The target is a polymerase beta nucleotidyltransferase domain-containing protein from Bacillota.

Target sequence: MIPFIEEIEDIKNQLIKLYNPSKIILFGSCAKGIAKKDSDIDLCVIGDYDNKKNRLMDMLINIESYRDIDFILYRETEWIKYIQDTATFASLINREGVVLYG

Starting antibody Fv, numbered sequentially along each chain: VH: EVQLVESGGGLVQPGGSLRLSCAASGFTYVEYSTNWVRQAPGKGLEWVGEIIIYGKYSTTHYAESVKGRFTISRDDSKNSLYLQMNSLKTEDTAVYYCARQLGELDEDGDITFTKYPWGQGTTVTVSS VL: DIVMTQTPLSLSVTPGQPASISCKSSQSLVLLEGITQLNWVLQKPGQSPQRLIYEVSNRDSGVPDRFSGSGSGTDFTLKISRVEAEDVGVYYCMQSTEYRTFGQGTKLEIK

Predicted structure:
Amino acid sequence: MIPFIEEIEDIKNQLIKLYNPSKIILFGSCAKGIAKKDSDIDLCVIGDYDNKKNRLMDMLINIESYRDIDFILYRETEWIKYIQDTATFASLINREGVVLYG
Amino acid sequence: EVQLVESGGGLVQPGGSLRLSCAASGFTYVEYSTNWVRQAPGKGLEWVGEIIIYGKYSTTHYAESVKGRFTISRDDSKNSLYLQMNSLKTEDTAVYYCARQLGELDEDGDITFTKYPWGQGTTVTVSS
Amino acid sequence: DIVMTQTPLSLSVTPGQPASISCKSSQSLVLLEGITQLNWVLQKPGQSPQRLIYEVSNRDSGVPDRFSGSGSGTDFTLKISRVEAEDVGVYYCMQSTEYRTFGQGTKLEIK
Repeated sequence: MIPFIEEIEDIKNQLIKLYNPSKIILFGSCAKGIAKKDSDIDLCVIGDYDNKKNRLMDMLINIESYRDIDFILYRETEWIKYIQDTATFASLINREGVVLYG
Repeated sequence: EVQLVESGGGLVQPGGSLRLSCAASGFTYVEYSTNWVRQAPGKGLEWVGEIIIYGKYSTTHYAESVKGRFTISRDDSKNSLYLQMNSLKTEDTAVYYCARQLGELDEDGDITFTKYPWGQGTTVTVSS
Repeated sequence: DIVMTQTPLSLSVTPGQPASISCKSSQSLVLLEGITQLNWVLQKPGQSPQRLIYEVSNRDSGVPDRFSGSGSGTDFTLKISRVEAEDVGVYYCMQSTEYRTFGQGTKLEIK
């Protein structure tokens, strides 16, 4: 069971509208169903961007949420490459995360 | 250049415990994994386990032969990783290496994995 | 578990001659298009292991161009175009698609 589902769906819809990502994956405590009331929402966003740091800053400024959100970003080519290697964090997200979009 | 140094090896009796360290010199990376690999005398390389680190996140995995007996942990303040080995058996006798897959950031902030340094190893002998 | 099988297990080569080492996996290392996580590691006498080749065919920094890797699916090859005395040691293939598994090793000696 995913906690905070209405808030997570709202964040997902904002991300889609603003950034047109190829995939959004929920991971961490919310995806595992062990989140506490003060837990962050952990989201992996896959898509295109010129610079990861700039995209992360733009997302932090423009995504509205009551909860703190931790974003991890991957370029699509980066994602496809790294999910094939179990020694990467991307592979963990791919195995244990909940796909919200894409 | 990143250099890895293992330490903590020694002689123990079966059933005993040892704690190995893998210390790194150099900069902290946003993502890296550390693999423990061992080599019994006159034998080939055998993977023991890994820890994958991405910022505050980490996860561990272990070979079936050591699962439940070995634990990998991190100490970011010392830029070090540990392999706690409990319930040691004579077949755990080996040189233990740590090796790291290093995630470097490019100009666009994307992670690339092109470096894989190995340490010099530390010897563990389990004998009565 | 993915089993890696190397042939030959021992190889004796005249200096200047080519050498070839085969590595076969028990299942395909190609899960999606693009990258195959097949690596080659060399352990020289009295030294710790060092990676030579990653992702089938990419040489690590400082590895001479006489070393080349190739292959796909389940079949992989390391070639040394002209063996030199410093190439002596044990060569391991290693898959990193599903954790890590090493081949048995191939000991390279000079005739």

All structures and binding effects here are computed, not measured.

## Variant 1

Is changing heavy-chain glycine 109 to arginine and phenylalanine 113 to serine favourable or unfavourable?

Prediction: Strongly unfavourable. No reliable bound structure emerges. In the parent sequence, the Gly109 backbone hydrogen-bonds to target Lys52, and Phe113 rests against target Tyr82 and Thr88. Arginine may strain the loop, or serine may leave a cavity.

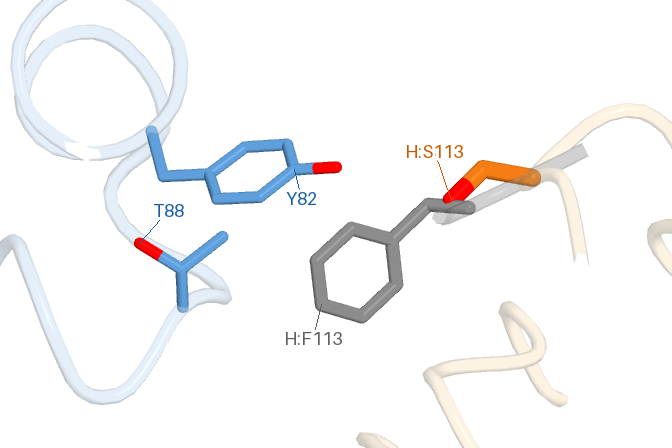
Heavy-chain phenylalanine 113 (gray) to serine (orange), overlaid on the earlier pose, with target Tyr82 and Thr88 (blue). The close-ups each come from a single predicted structure, whose polar contacts are dashed; only those that persist from model to model count as bonds in the text.

## Variant 2

Suppose heavy-chain glutamate 31 to methionine and glutamine 101 to lysine are introduced. What happens to binding?

Prediction: It probably weakens greatly, and the antibody cannot be placed confidently. Glu31 originally hydrogen-bonds to the backbone of target Phe89, and Gln101 to target Asp85. Lysine could still pair with aspartate, so methionine is the likelier culprit, though neither is tested alone.

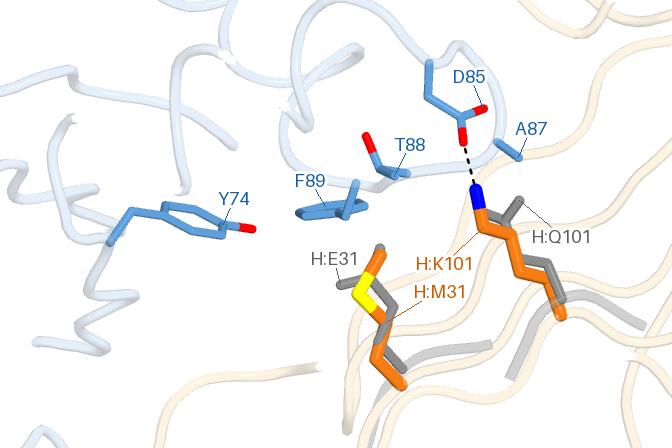
Heavy-chain glutamate 31 to methionine and glutamine 101 to lysine, with target Asp85 and Phe89.

## Variant 3

Do heavy-chain tyrosine 54 to phenylalanine and glutamine 101 to arginine make a better or worse binder?

Prediction: A better binder. Phe54 still lies against target Ile72 and Phe89, so the hydroxyl seems dispensable. Arg101 turns a hydrogen bond with target Asp85 into a salt bridge and also bonds to the backbone of target Ala87. This may outweigh losses elsewhere, including light-chain Arg100's bridge to the same aspartate. Both substitutions join the parent sequence.

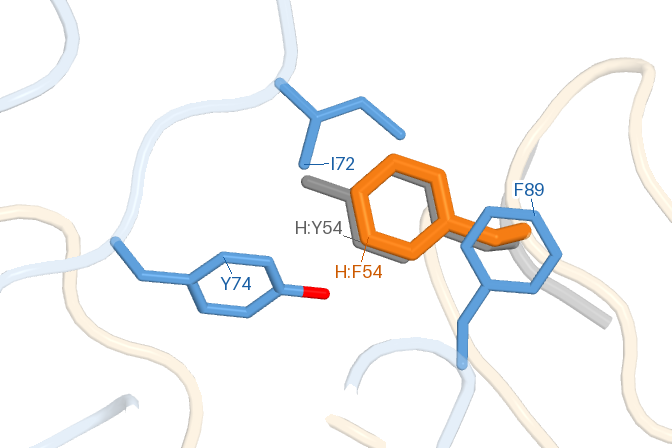
Heavy-chain tyrosine 54 to phenylalanine, with target Ile72, Tyr74 and Phe89.

## Variant 4

Is binding enhanced by heavy-chain threonine 112 to histidine with light-chain glutamate 98 to asparagine?

Prediction: Yes, enhanced. His112, like threonine, only grazes target Tyr82, while Asn98 gives up a faint contact with target Thr86. Heavy-chain Asp110 regains a hydrogen bond to target Tyr49, but the substituted residues' own contacts do not explain the gain. Both substitutions are kept.

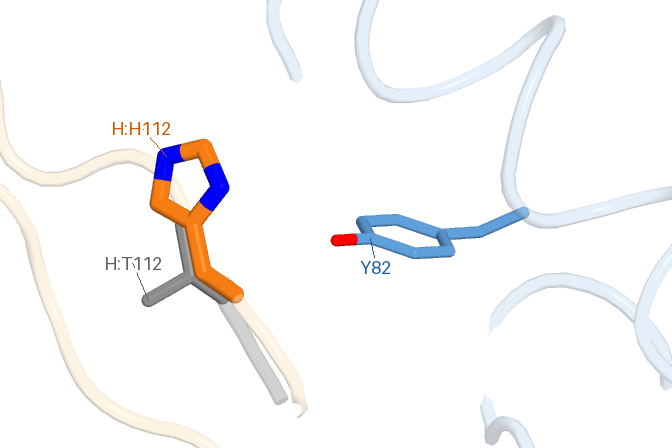
Heavy-chain threonine 112 to histidine, with target Tyr82.

## Variant 5

Is heavy-chain aspartate 108 to leucine with isoleucine 111 to tryptophan an upgrade?

Prediction: No, a downgrade. Both positions keep their backbone hydrogen bonds and add packing, Leu108 against target Asn51 and Trp111 against target Tyr74 and Tyr82. However, heavy-chain Glu107 and Asp110 lose hydrogen bonds to target Asn51 and Tyr49 respectively, suggesting that the added bulk disturbs the loop. The parent sequence stands.

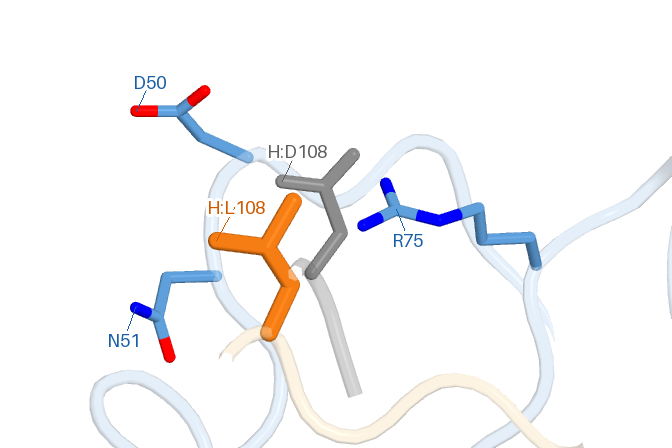
Heavy-chain aspartate 108 to leucine, with target Asp50, Asn51 and Arg75.

## Variant 6

Are heavy-chain tyrosine 57 to isoleucine and aspartate 108 to tryptophan favourable together?

Prediction: Unfavourable. Tyr57 contacts target Phe27, Ile72 and Phe89 and hydrogen-bonds to target Asp42, whereas isoleucine reaches only Phe89. Heavy-chain Lys56 also loses its salt bridges to target Asp40 and Asp70. New packing of Trp108 against target Asn51 apparently cannot compensate, and neither substitution is kept.

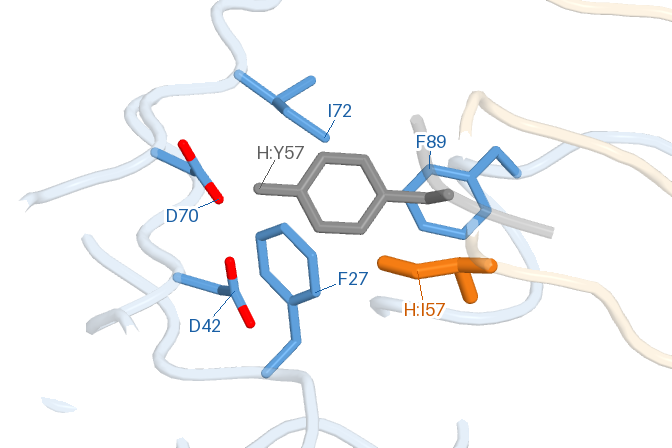
Heavy-chain tyrosine 57 to isoleucine, with target Phe27, Asp42, Ile72 and Phe89.

## Variant 7

Suppose the binder takes heavy-chain glutamate 31 to serine and light-chain glutamine 37 to arginine. How does binding respond?

Prediction: It probably weakens sharply, with no dependable binding orientation. Serine may be too short to reach the backbone of target Phe89, or arginine too large where Gln37 meets target Asp85. The parent sequence is unchanged.

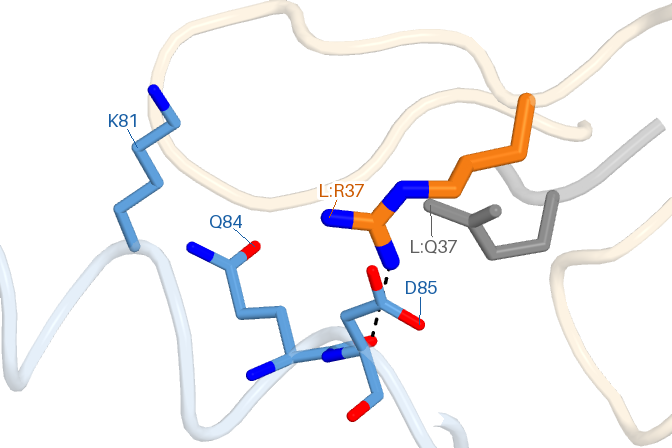
Light-chain glutamine 37 to arginine, with target Lys81, Gln84 and Asp85.

## Variant 8

Is the binder better or worse with heavy-chain aspartate 110 to tyrosine and light-chain arginine 100 to threonine?

Prediction: Worse. Tyr110 removes a negative charge beside target Glu78, but forfeits the salt bridge to target Arg75 and the hydrogen bond to target Tyr49. Thr100 loses arginine's contacts with target Thr86 and Ala87. Either substitution could be responsible, and both are dropped.

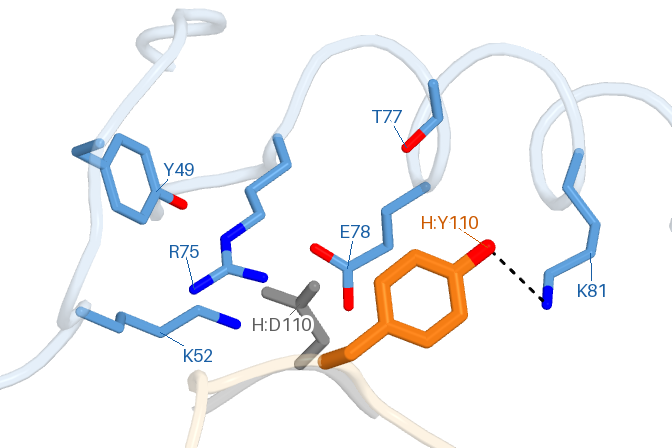
Heavy-chain aspartate 110 to tyrosine, with target Tyr49, Arg75 and Glu78.

## Variant 9

Is binding enhanced by heavy-chain tyrosine 57 to phenylalanine with aspartate 110 to tyrosine?

Prediction: No, diminished. Phe57 preserves the ring's packing but lacks the hydroxyl that bonds to target Asp42. Tyr110 finds a hydrogen bond to target Thr77, yet again loses target Arg75 and Tyr49. These polar pairings seem to matter, and the parent sequence retains them.

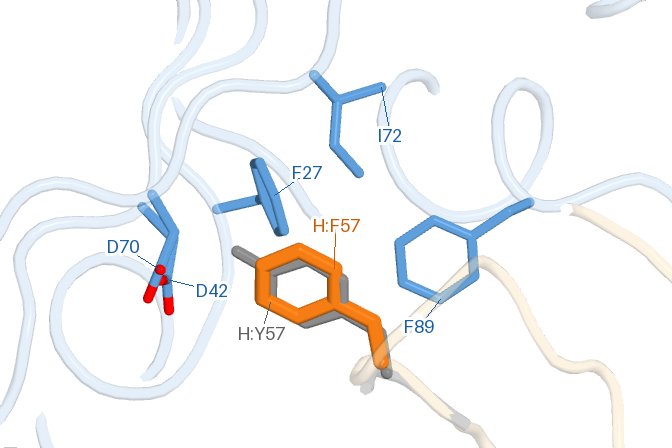
Heavy-chain tyrosine 57 to phenylalanine, with target Phe27, Asp42, Asp70, Ile72 and Phe89.

## Variant 10

Is heavy-chain serine 33 to isoleucine with isoleucine 52 to leucine an upgrade?

Prediction: Yes, an upgrade. Ile33 settles against target Ala87, which serine only brushes, while Leu52 maintains contact with target Ala87, Thr88 and Phe89. Fuller nonpolar cover of the alanine plausibly offsets light-chain Arg100 losing its contacts there. Both substitutions enter the parent sequence.

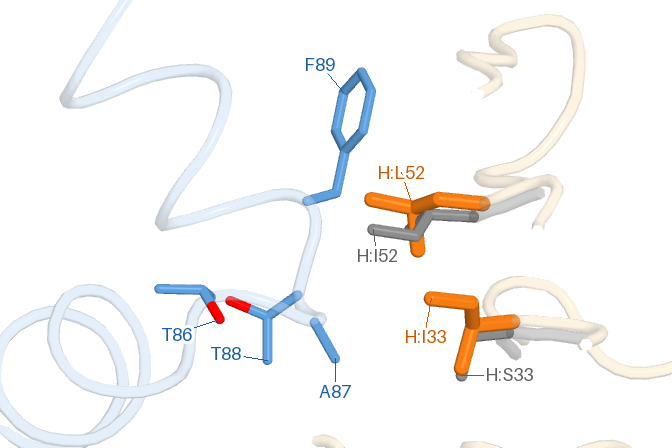
Heavy-chain serine 33 to isoleucine and isoleucine 52 to leucine, with target Thr86 through Phe89.

## Variant 11

Is heavy-chain glutamate 31 to leucine with light-chain asparagine 98 to serine favourable or unfavourable?

Prediction: Strongly unfavourable, with no convincing complex. Asn98 hardly reaches target Thr86, so suspicion falls on Leu31, whose side chain cannot hydrogen-bond to target Phe89. All three replacements of Glu31 fare alike, although each has a companion substitution. Neither change is kept.

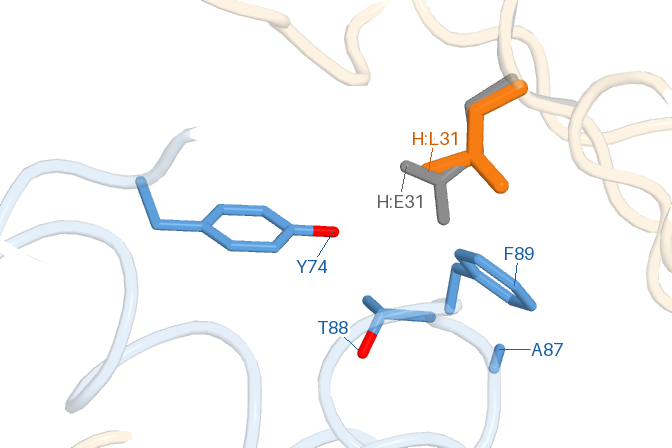
Heavy-chain glutamate 31 to leucine, with target Tyr74, Ala87, Thr88 and Phe89.

## Variant 12

Suppose heavy-chain isoleucine 111 to tryptophan and phenylalanine 113 to tyrosine are combined. What happens to binding?

Prediction: It likely becomes much weaker. Trp111 adds contact with target Tyr74, and Tyr113 stays against target Tyr82 and Thr88. Despite new hydrogen bonds elsewhere, heavy-chain Leu52, Tyr57 and Glu107 lose target Ala87, Ile72 and Asn51 respectively. The last two losses echo variant 5, hinting at crowding by tryptophan. The parent sequence stands.

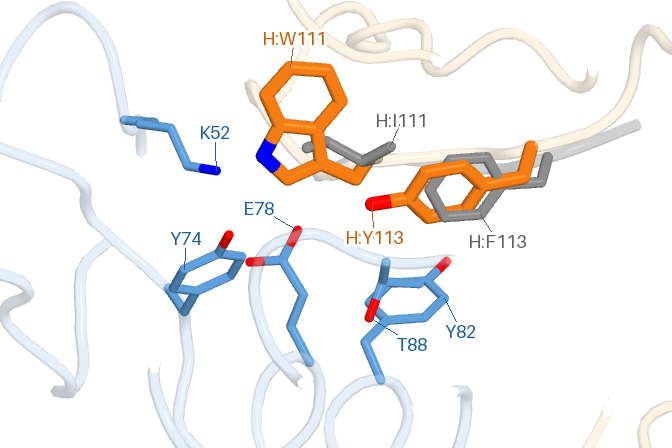
Heavy-chain isoleucine 111 to tryptophan and phenylalanine 113 to tyrosine, with target Tyr74, Tyr82 and Thr88.

## Variant 13

Do heavy-chain arginine 101 to leucine and glycine 109 to lysine give a better or worse binder?

Prediction: A far worse binder. Leu101 loses the links to target Asp85 and Ala87, and Lys109 loses the backbone bond to target Lys52. The antibody shifts, and heavy-chain Glu107 and Asp108 lose their backbone bonds too. Both substitutions are discarded.

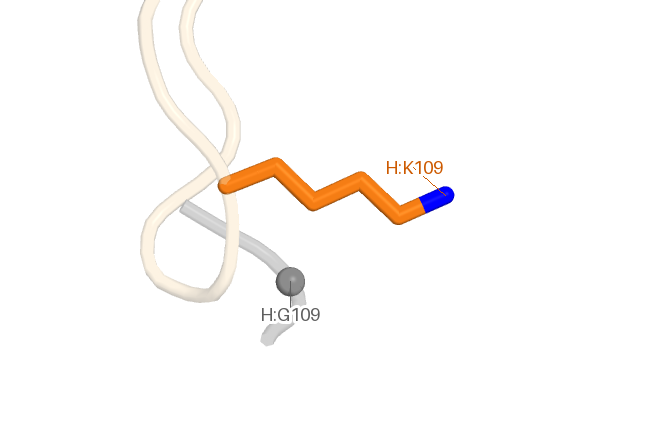
Heavy-chain glycine 109 to lysine, with the earlier binder overlaid on the new pose and no target residue near enough to draw.

## Variant 14

Is binding enhanced by heavy-chain arginine 101 to leucine with light-chain leucine 32 to serine?

Prediction: No, greatly diminished. Ser32 trades packing against target Gln84 for a hydrogen bond, while Leu101 again makes no lasting contact. Heavy-chain Glu107 and Asp108 lose their bonds even with Gly109 intact, suggesting that Arg101 helps position the whole loop. The parent sequence is retained.

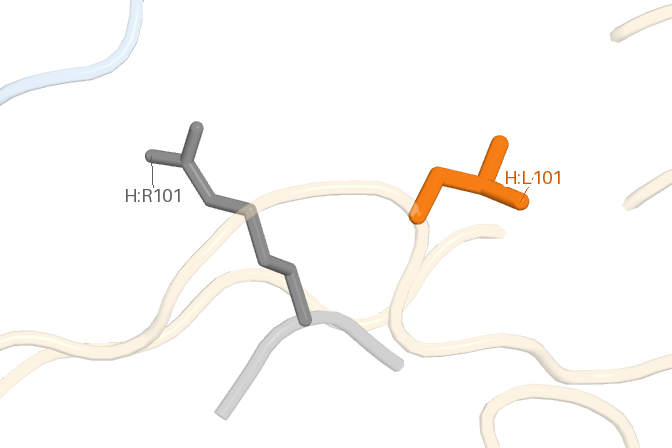
Heavy-chain arginine 101 to leucine, with the earlier binder overlaid on the new pose and no target residue near enough to draw.

## What the predictions favour

Variant 10, which also carries the substitutions of variants 3 and 4, is the best overall. It has a confidently modelled interface and is predicted to bind far better than the start.

Final sequence: VH: EVQLVESGGGLVQPGGSLRLSCAASGFTYVEYITNWVRQAPGKGLEWVGEILIFGKYSTTHYAESVKGRFTISRDDSKNSLYLQMNSLKTEDTAVYYCARRLGELDEDGDIHFTKYPWGQGTTVTVSS VL: DIVMTQTPLSLSVTPGQPASISCKSSQSLVLLEGITQLNWVLQKPGQSPQRLIYEVSNRDSGVPDRFSGSGSGTDFTLKISRVEAEDVGVYYCMQSTNYRTFGQGTKLEIK

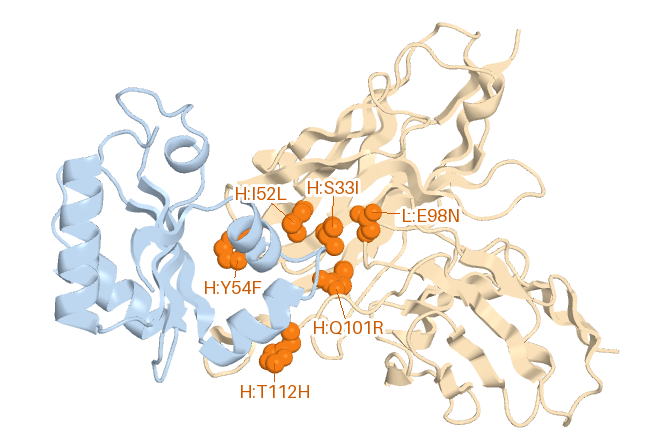
The final complex, with the target pale blue, the binder pale orange and side chains that differ from the start as orange spheres.

The predictions favour a binder that grips the target from Asp85 to Phe89. On the heavy chain, that means arginine at 101 for target Asp85, glutamate at 31 for the backbone of target Phe89, and nonpolar side chains at 33, 52 and 54 covering target Ala87, Phe89 and Ile72. Alongside, heavy-chain Tyr57 supplies both a ring and a hydroxyl, while Lys56 pairs with target Asp40 and Asp70.

Heavy-chain residues 107 to 111 engage largely through their backbone, and this loop appears best served by glycine at 109, aspartate at 110 for target Arg75, and phenylalanine at 113. Judging from paired substitutions, the changes to avoid are replacing heavy-chain Glu31, putting leucine at 101, and enlarging residues 108 to 111, even when the extra bulk adds contacts.